# Nanobody variants against a bacterial DUF5615 domain-containing protein

The starting design is a nanobody that sits against a helix and neighbouring loops of its target, a bacterial DUF5615 domain-containing protein.

Target sequence: MKFLADMGISLRTVSWLRSVGYDVAHLSEQGLQKLPDHEILIKACAEERIILTIDLDFAQLLAVSGDSLPSVILFRLGNENYHLINQCLTVILSQCQEDLEAGAIISVNNETFRVRRLPI

Starting design: QLQLVESGGGLVQPGGSLRLSCEASGSVSTILLTAWYRQAPGKQRELVAWILSSAVIDYADSVKGRFTISRDNAKNTVYLQMNSLRPEDTAIYYCAAVRTVRGRKRMHWGKGTPVTVSS

All structures and outcomes here come from computer prediction, and none has been measured. Numbering is sequential along each chain and follows no antibody scheme.

The binder's Leu32 and Leu33 (CDR1), Leu52 (CDR2), and Val98 and Lys105 (CDR3) gather around Ile42 on the target helix. On one side, CDR2 hydrogen bonds to target Gln30, Glu39 and Glu47. On the other, CDR3 meets the target loop at Gly66 and Asp67. Each round edits the current lead, initially this starting binder.

## Round 1: methionine 107 to lysine

Binder Met107, in CDR3, only grazes target Ala46. With lysine here, the binder is predicted to grip the target about as well as before, so the current lead stays. The lysine forms a salt bridge with target Glu48, but this brings no clear benefit in this design.

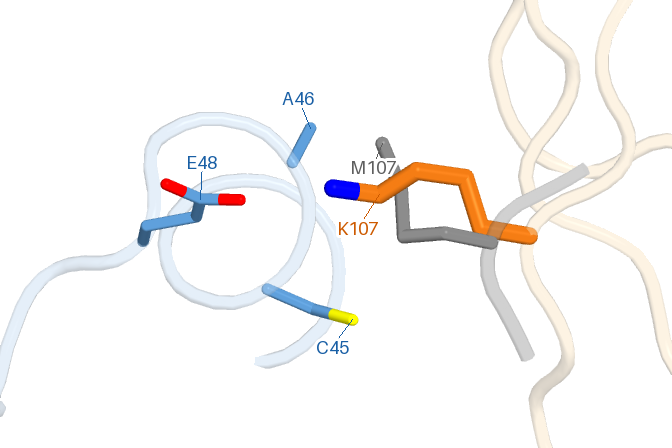
Methionine 107 to lysine, with the old side chain gray, the new one orange, and target Cys45, Ala46 and Glu48 blue. Only one of the repeated predictions is pictured each time, with dashes for its possible hydrogen bonds; the text goes by what most predictions agree on, which may be fewer bonds.

## Round 2: arginine 106 to alanine

Binder Arg106, in CDR3, has no lasting contact with the target. For the alanine variant, predicted affinity rises, and it becomes the current lead. Alanine makes no lasting contact either, so the contacts do not explain the gain.

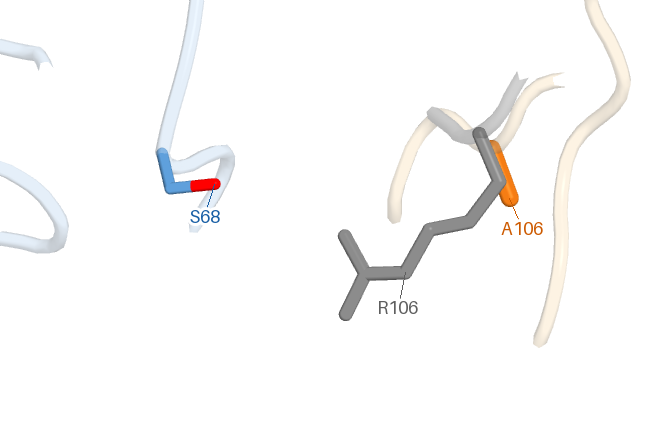
Arginine 106 to alanine, shown with target Ser68.

## Round 3: arginine 104 to glutamate

Binder Arg104, in CDR3, rests against target Gly66. The computed verdict on glutamate is greatly reduced binding, and arginine stays. The variant cannot be placed reliably on the target. One plausible cause is repulsion between the new negative charge and nearby target Asp67.

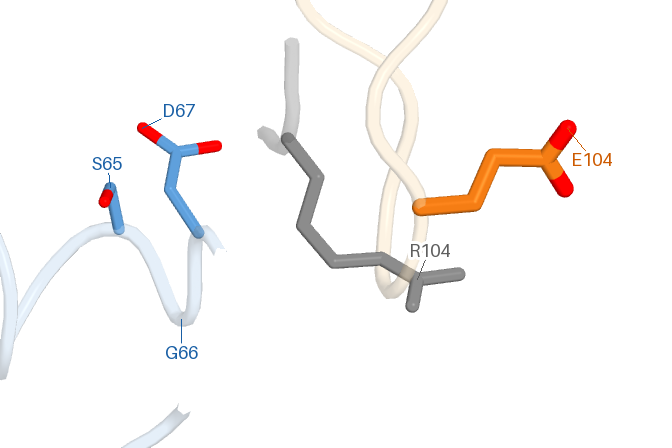
Arginine 104 to glutamate, laid onto the earlier design's pose beside target Ser65, Gly66 and Asp67.

## Round 4: arginine 104 to asparagine

This edit puts a short, neutral amide where binder Arg104 lies against target Gly66. The predicted binding call is a loss, and the edit is dropped. Asparagine only brushes target Gly66, Asp67 and Ser68. Elsewhere, binder Lys105 gains contact with target Cys45, while binder Val98 loses target Ile42. Asparagine may be too short to lie along the loop, and the missing positive charge may also matter.

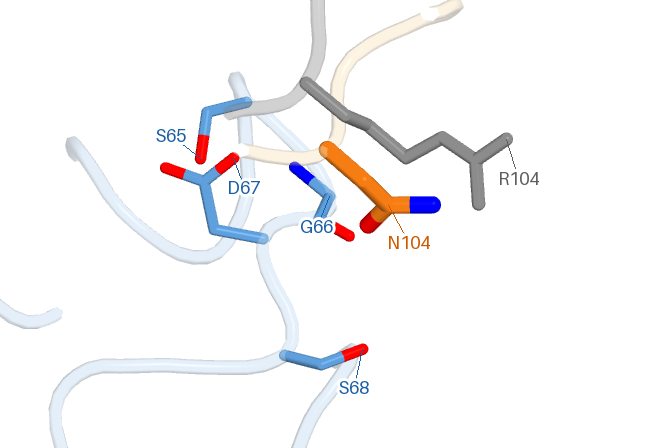
Arginine 104 to asparagine, with target Ser65, Gly66, Asp67 and Ser68.

## Round 5: leucine 32 to tryptophan

Binder Leu32, in CDR1, makes a hydrophobic contact with target Ile42. The tryptophan variant is predicted to bind far more loosely than the current lead and is set aside. No trustworthy arrangement of the complex emerges. The double ring is probably too bulky for the cluster of side chains around that isoleucine.

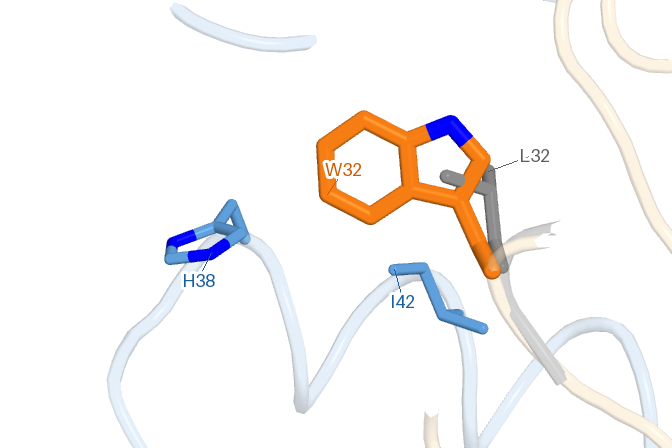
Leucine 32 to tryptophan, laid onto the earlier design's pose beside target His38 and Ile42.

## Round 6: leucine 32 to phenylalanine

A smaller aromatic now replaces binder Leu32 against target Ile42. With phenylalanine, the binder is expected to grip the target far worse, so leucine stays. Its placement is again uncertain. Since phenylalanine is also hydrophobic, the likely problem is the size and shape of its rigid ring.

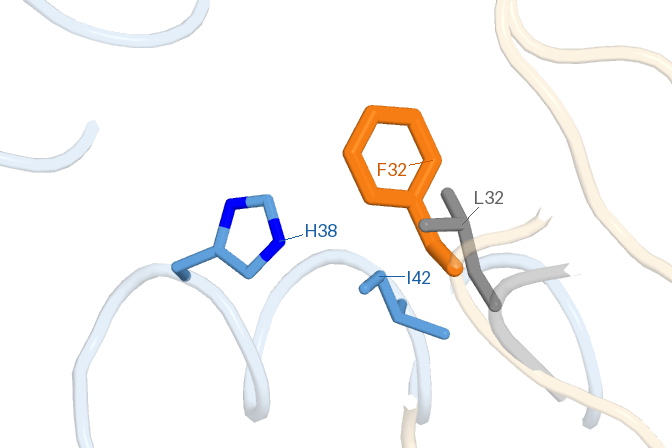
Leucine 32 to phenylalanine, with target His38 and Ile42.

## Round 7: aspartate 58 to glycine

Binder Asp58, in CDR2, hydrogen bonds to target Gln30 and forms a salt bridge with target Lys43, but lies near the like charge of target Glu47. For the glycine variant, predicted affinity falls, and the current lead is unchanged. Glycine keeps no stable contact with the target. Removing the side chain should relieve the repulsion, but the lost contacts or added backbone flexibility apparently cost more.

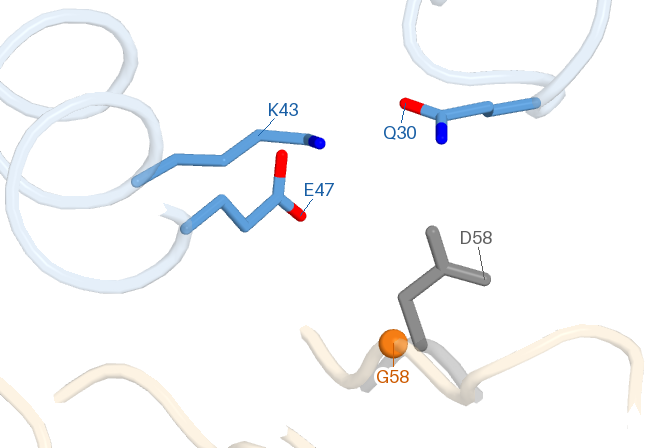
Aspartate 58 to glycine, with target Gln30, Lys43 and Glu47.

## Round 8: tryptophan 50 to lysine

Binder Trp50, in CDR2, lies across target Leu32, Lys43 and Glu47 and hydrogen bonds to that glutamate. The modelled verdict on lysine is reduced binding, so tryptophan is retained. The binder adopts a different pose, with the lysine hydrogen bonding to target Gln95. This suggests that the broad ring helps set the binder's position in a way a flexible, charged chain cannot.

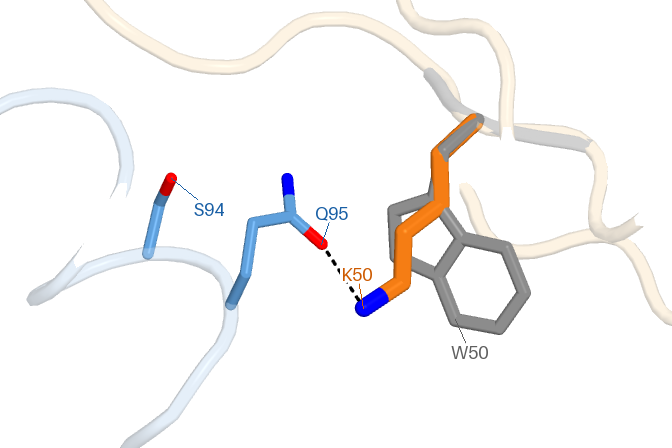
Tryptophan 50 to lysine, with the old binder laid onto the new pose beside target Ser94 and Gln95.

## Round 9: aspartate 58 to asparagine

Binder Asp58, bonded to target Gln30 and Lys43 and close to target Glu47, becomes a neutral amide of similar size. The predicted binding call is a large gain, and this variant, which also carries Ala106, becomes the current lead. Asparagine makes only light contact with target Gln30, Leu32, Lys43 and Glu47.

The likely benefit is relief from repulsion by target Glu47, even at the cost of a salt bridge. Glycine also removes the charge yet fares worse than aspartate, so keeping a side chain here seems to matter too.

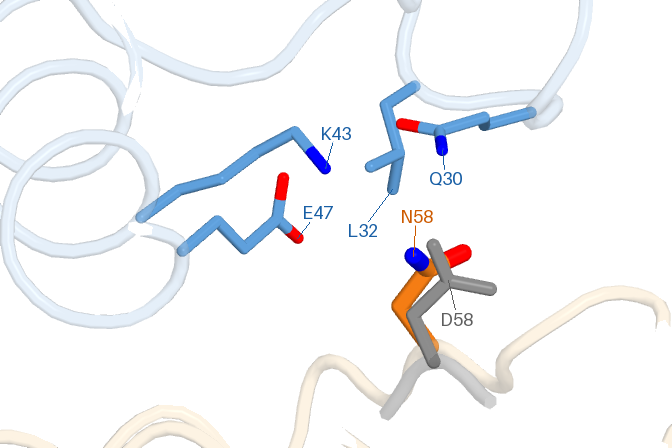
Aspartate 58 to asparagine, with target Gln30, Leu32, Lys43 and Glu47.

## Round 10: leucine 32 to methionine

Binder Leu32, against target Ile42, gives way to an unbranched hydrophobic chain. The prediction flags methionine as probably looser than the current lead, and it is not kept. Methionine still contacts target Ile42, and binder Arg45 gains a salt bridge with target Glu48. These contacts do not explain the loss, though leucine's compact, branched shape may fit more snugly.

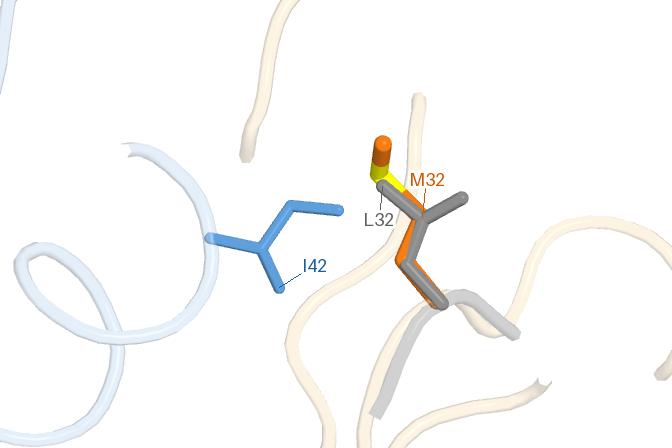
Leucine 32 to methionine, with target Ile42.

## Round 11: leucine 32 to tyrosine

This edit puts a hydroxyl-bearing ring where binder Leu32 meets target Ile42. With tyrosine, the binder's predicted grip is far worse, and leucine remains. The complex has no dependable pose, as with tryptophan and phenylalanine. Together, these results suggest too little room for an aromatic ring.

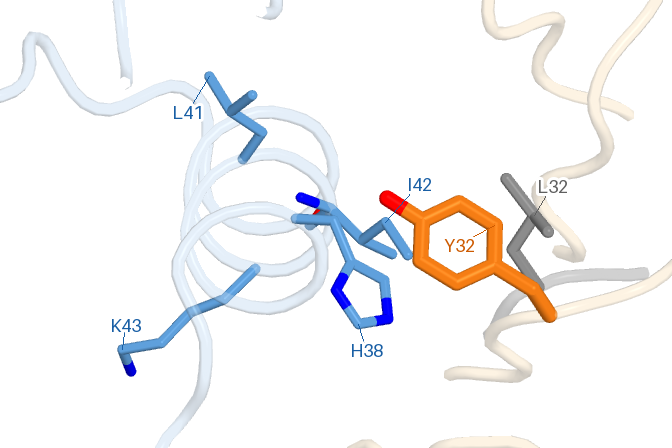
Leucine 32 to tyrosine, laid onto the earlier design's pose beside target His38, Leu41, Ile42 and Lys43.

## Round 12: arginine 104 to lysine

In the current lead, binder Arg104 rests on target Gly66 and hydrogen bonds to its backbone. For the lysine variant, computed affinity stays about level, so arginine is kept. Lysine preserves the packing without the hydrogen bond. Given the results for glutamate and asparagine, a long, positive side chain appears more important than that bond.

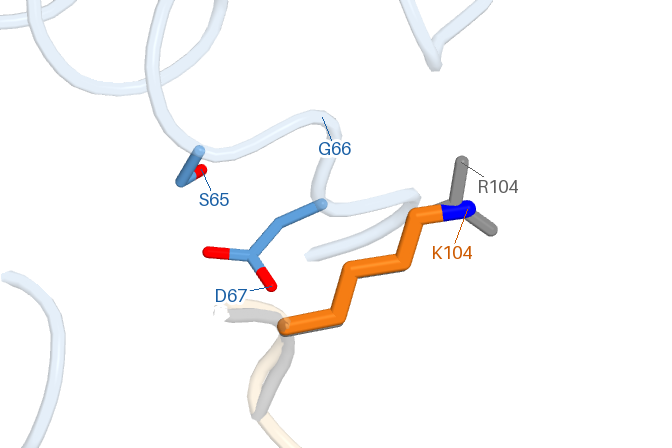
Arginine 104 to lysine, with target Ser65, Gly66 and Asp67.

## Round 13: methionine 107 to lysine

With Asn58 and Ala106 in place, binder Met107 has no persistent target contact. The computed verdict on lysine is improved binding, and the edit joins the current lead. Lysine forms a salt bridge with target Glu48 and a hydrogen bond to the backbone of target Cys45. That hydrogen bond is absent in round 1 and may explain the different result. An edit's value can depend on the rest of the binder.

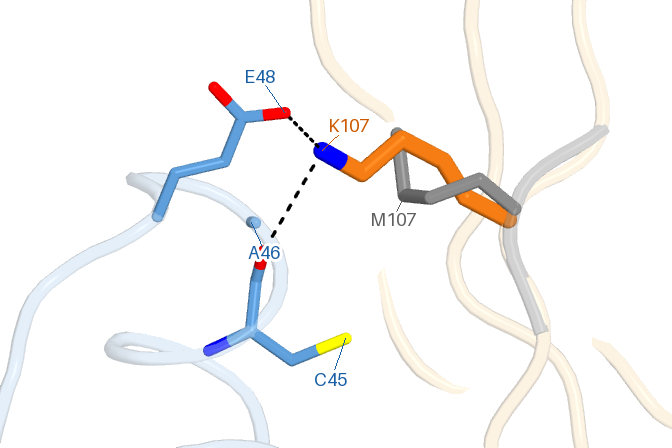
Methionine 107 to lysine, with target Cys45, Ala46 and Glu48.

## Round 14: leucine 52 to histidine

Binder Leu52, in CDR2, nestles against target Glu39 and Ile42. The predicted binding call for histidine is a large loss, and the edit is discarded. Where this variant sits is unclear. A polar ring probably makes a poor substitute for leucine in the hydrophobic cluster around target Ile42.

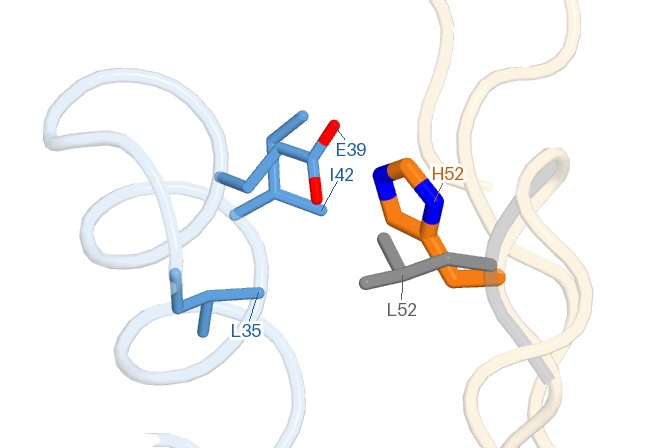
Leucine 52 to histidine, with target Leu35, Glu39 and Ile42.

## Round 15: lysine 105 to histidine

Binder Lys105, in CDR3, stretches along target Leu41, Ile42, Cys45 and Asp67. It also holds that aspartate through a salt bridge and a hydrogen bond from its own backbone. Histidine is modelled as probably looser than the current lead, so lysine stays. Histidine still touches and hydrogen bonds to target Asp67, but loses the salt bridge and the helix contacts, probably because it is shorter and mostly uncharged.

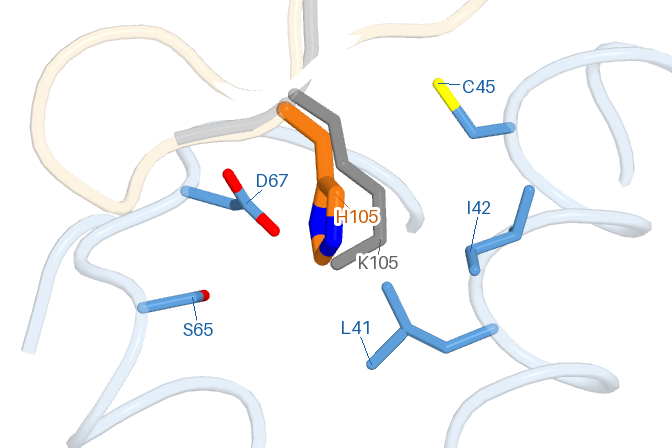
Lysine 105 to histidine, with target Leu41, Ile42, Cys45, Ser65 and Asp67.

## Round 16: lysine 105 to leucine

A purely hydrophobic side chain replaces binder Lys105 between the target helix and target Asp67. With leucine, the binder is predicted to grip the target worse, and the current lead stands. Leucine keeps the backbone hydrogen bond and touches target Cys45 and Asp67. It loses the salt bridge and target Leu41 and Ile42, which suggests that hydrophobicity cannot replace lysine's reach and charge.

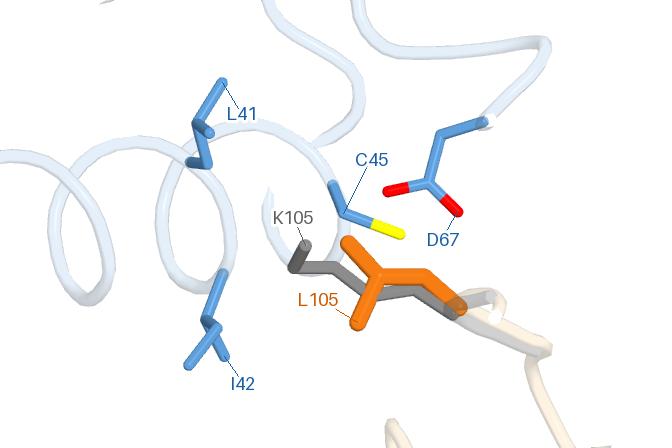
Lysine 105 to leucine, with target Leu41, Ile42, Cys45 and Asp67.

## Round 17: lysine 105 to arginine

Binder Lys105, lying on the target helix and paired with target Asp67, is exchanged for another positive residue. For the arginine variant, predicted affinity falls, and lysine is retained. Arginine keeps the interactions with target Asp67 and adds a hydrogen bond to the backbone of target Leu69, but leaves target Leu41, Ile42 and Cys45. Every replacement tried here loses helix packing, so charge alone is probably not enough.

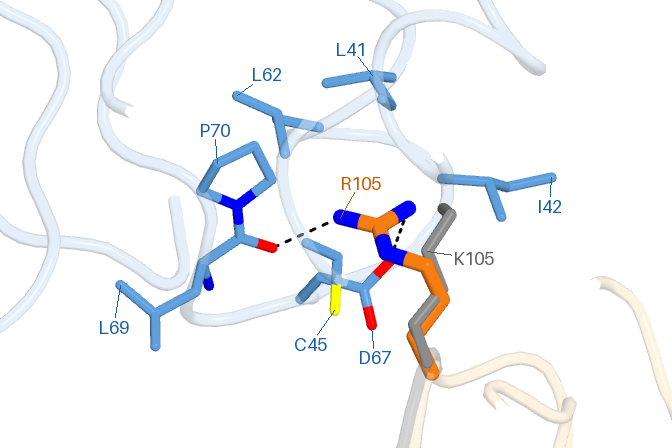
Lysine 105 to arginine, with target Leu41, Ile42, Cys45, Asp67 and Leu69 among the residues drawn.

## What this target wants from a binder

The best design overall comes from round 13 and carries arginine 106 to alanine, aspartate 58 to asparagine and methionine 107 to lysine. It is predicted to bind far better than the start, with a confidently modelled interface.

Final design: QLQLVESGGGLVQPGGSLRLSCEASGSVSTILLTAWYRQAPGKQRELVAWILSSAVINYADSVKGRFTISRDNAKNTVYLQMNSLRPEDTAIYYCAAVRTVRGRKAKHWGKGTPVTVSS

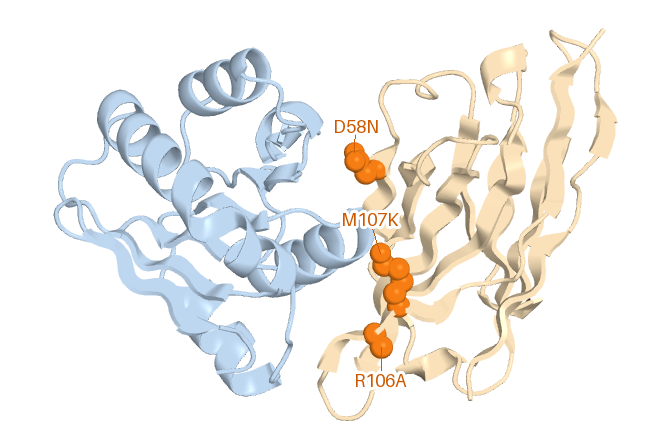
The final complex, with the target pale blue, the binder pale orange and the side chains that differ from the start as orange spheres.

The predictions favor compact hydrophobic side chains around target Ile42 and Ala46, supplied by binder Leu32, Leu33, Leu52 and Val98. Beside them, they favor binder Trp50 across target Lys43 and Glu47, and binder Lys105 both lying on the helix and pairing with target Asp67. Binder Tyr37, Leu47 and Ser54 also contact the target but, like Leu33 and Val98, are not tested by any edit.

At the acidic edges of the site, the predictions favor neutral asparagine at binder position 58, arginine or lysine at 104 and, with the other edits in place, lysine at 107. Alanine is preferred to arginine at 106, for reasons the contacts do not show. The predictions most strongly disfavor aromatic rings at 32, histidine at 52 and glutamate at 104. They also count against methionine at 32, lysine at 50, aspartate or glycine at 58, asparagine at 104, and replacements at 105 that give up helix packing.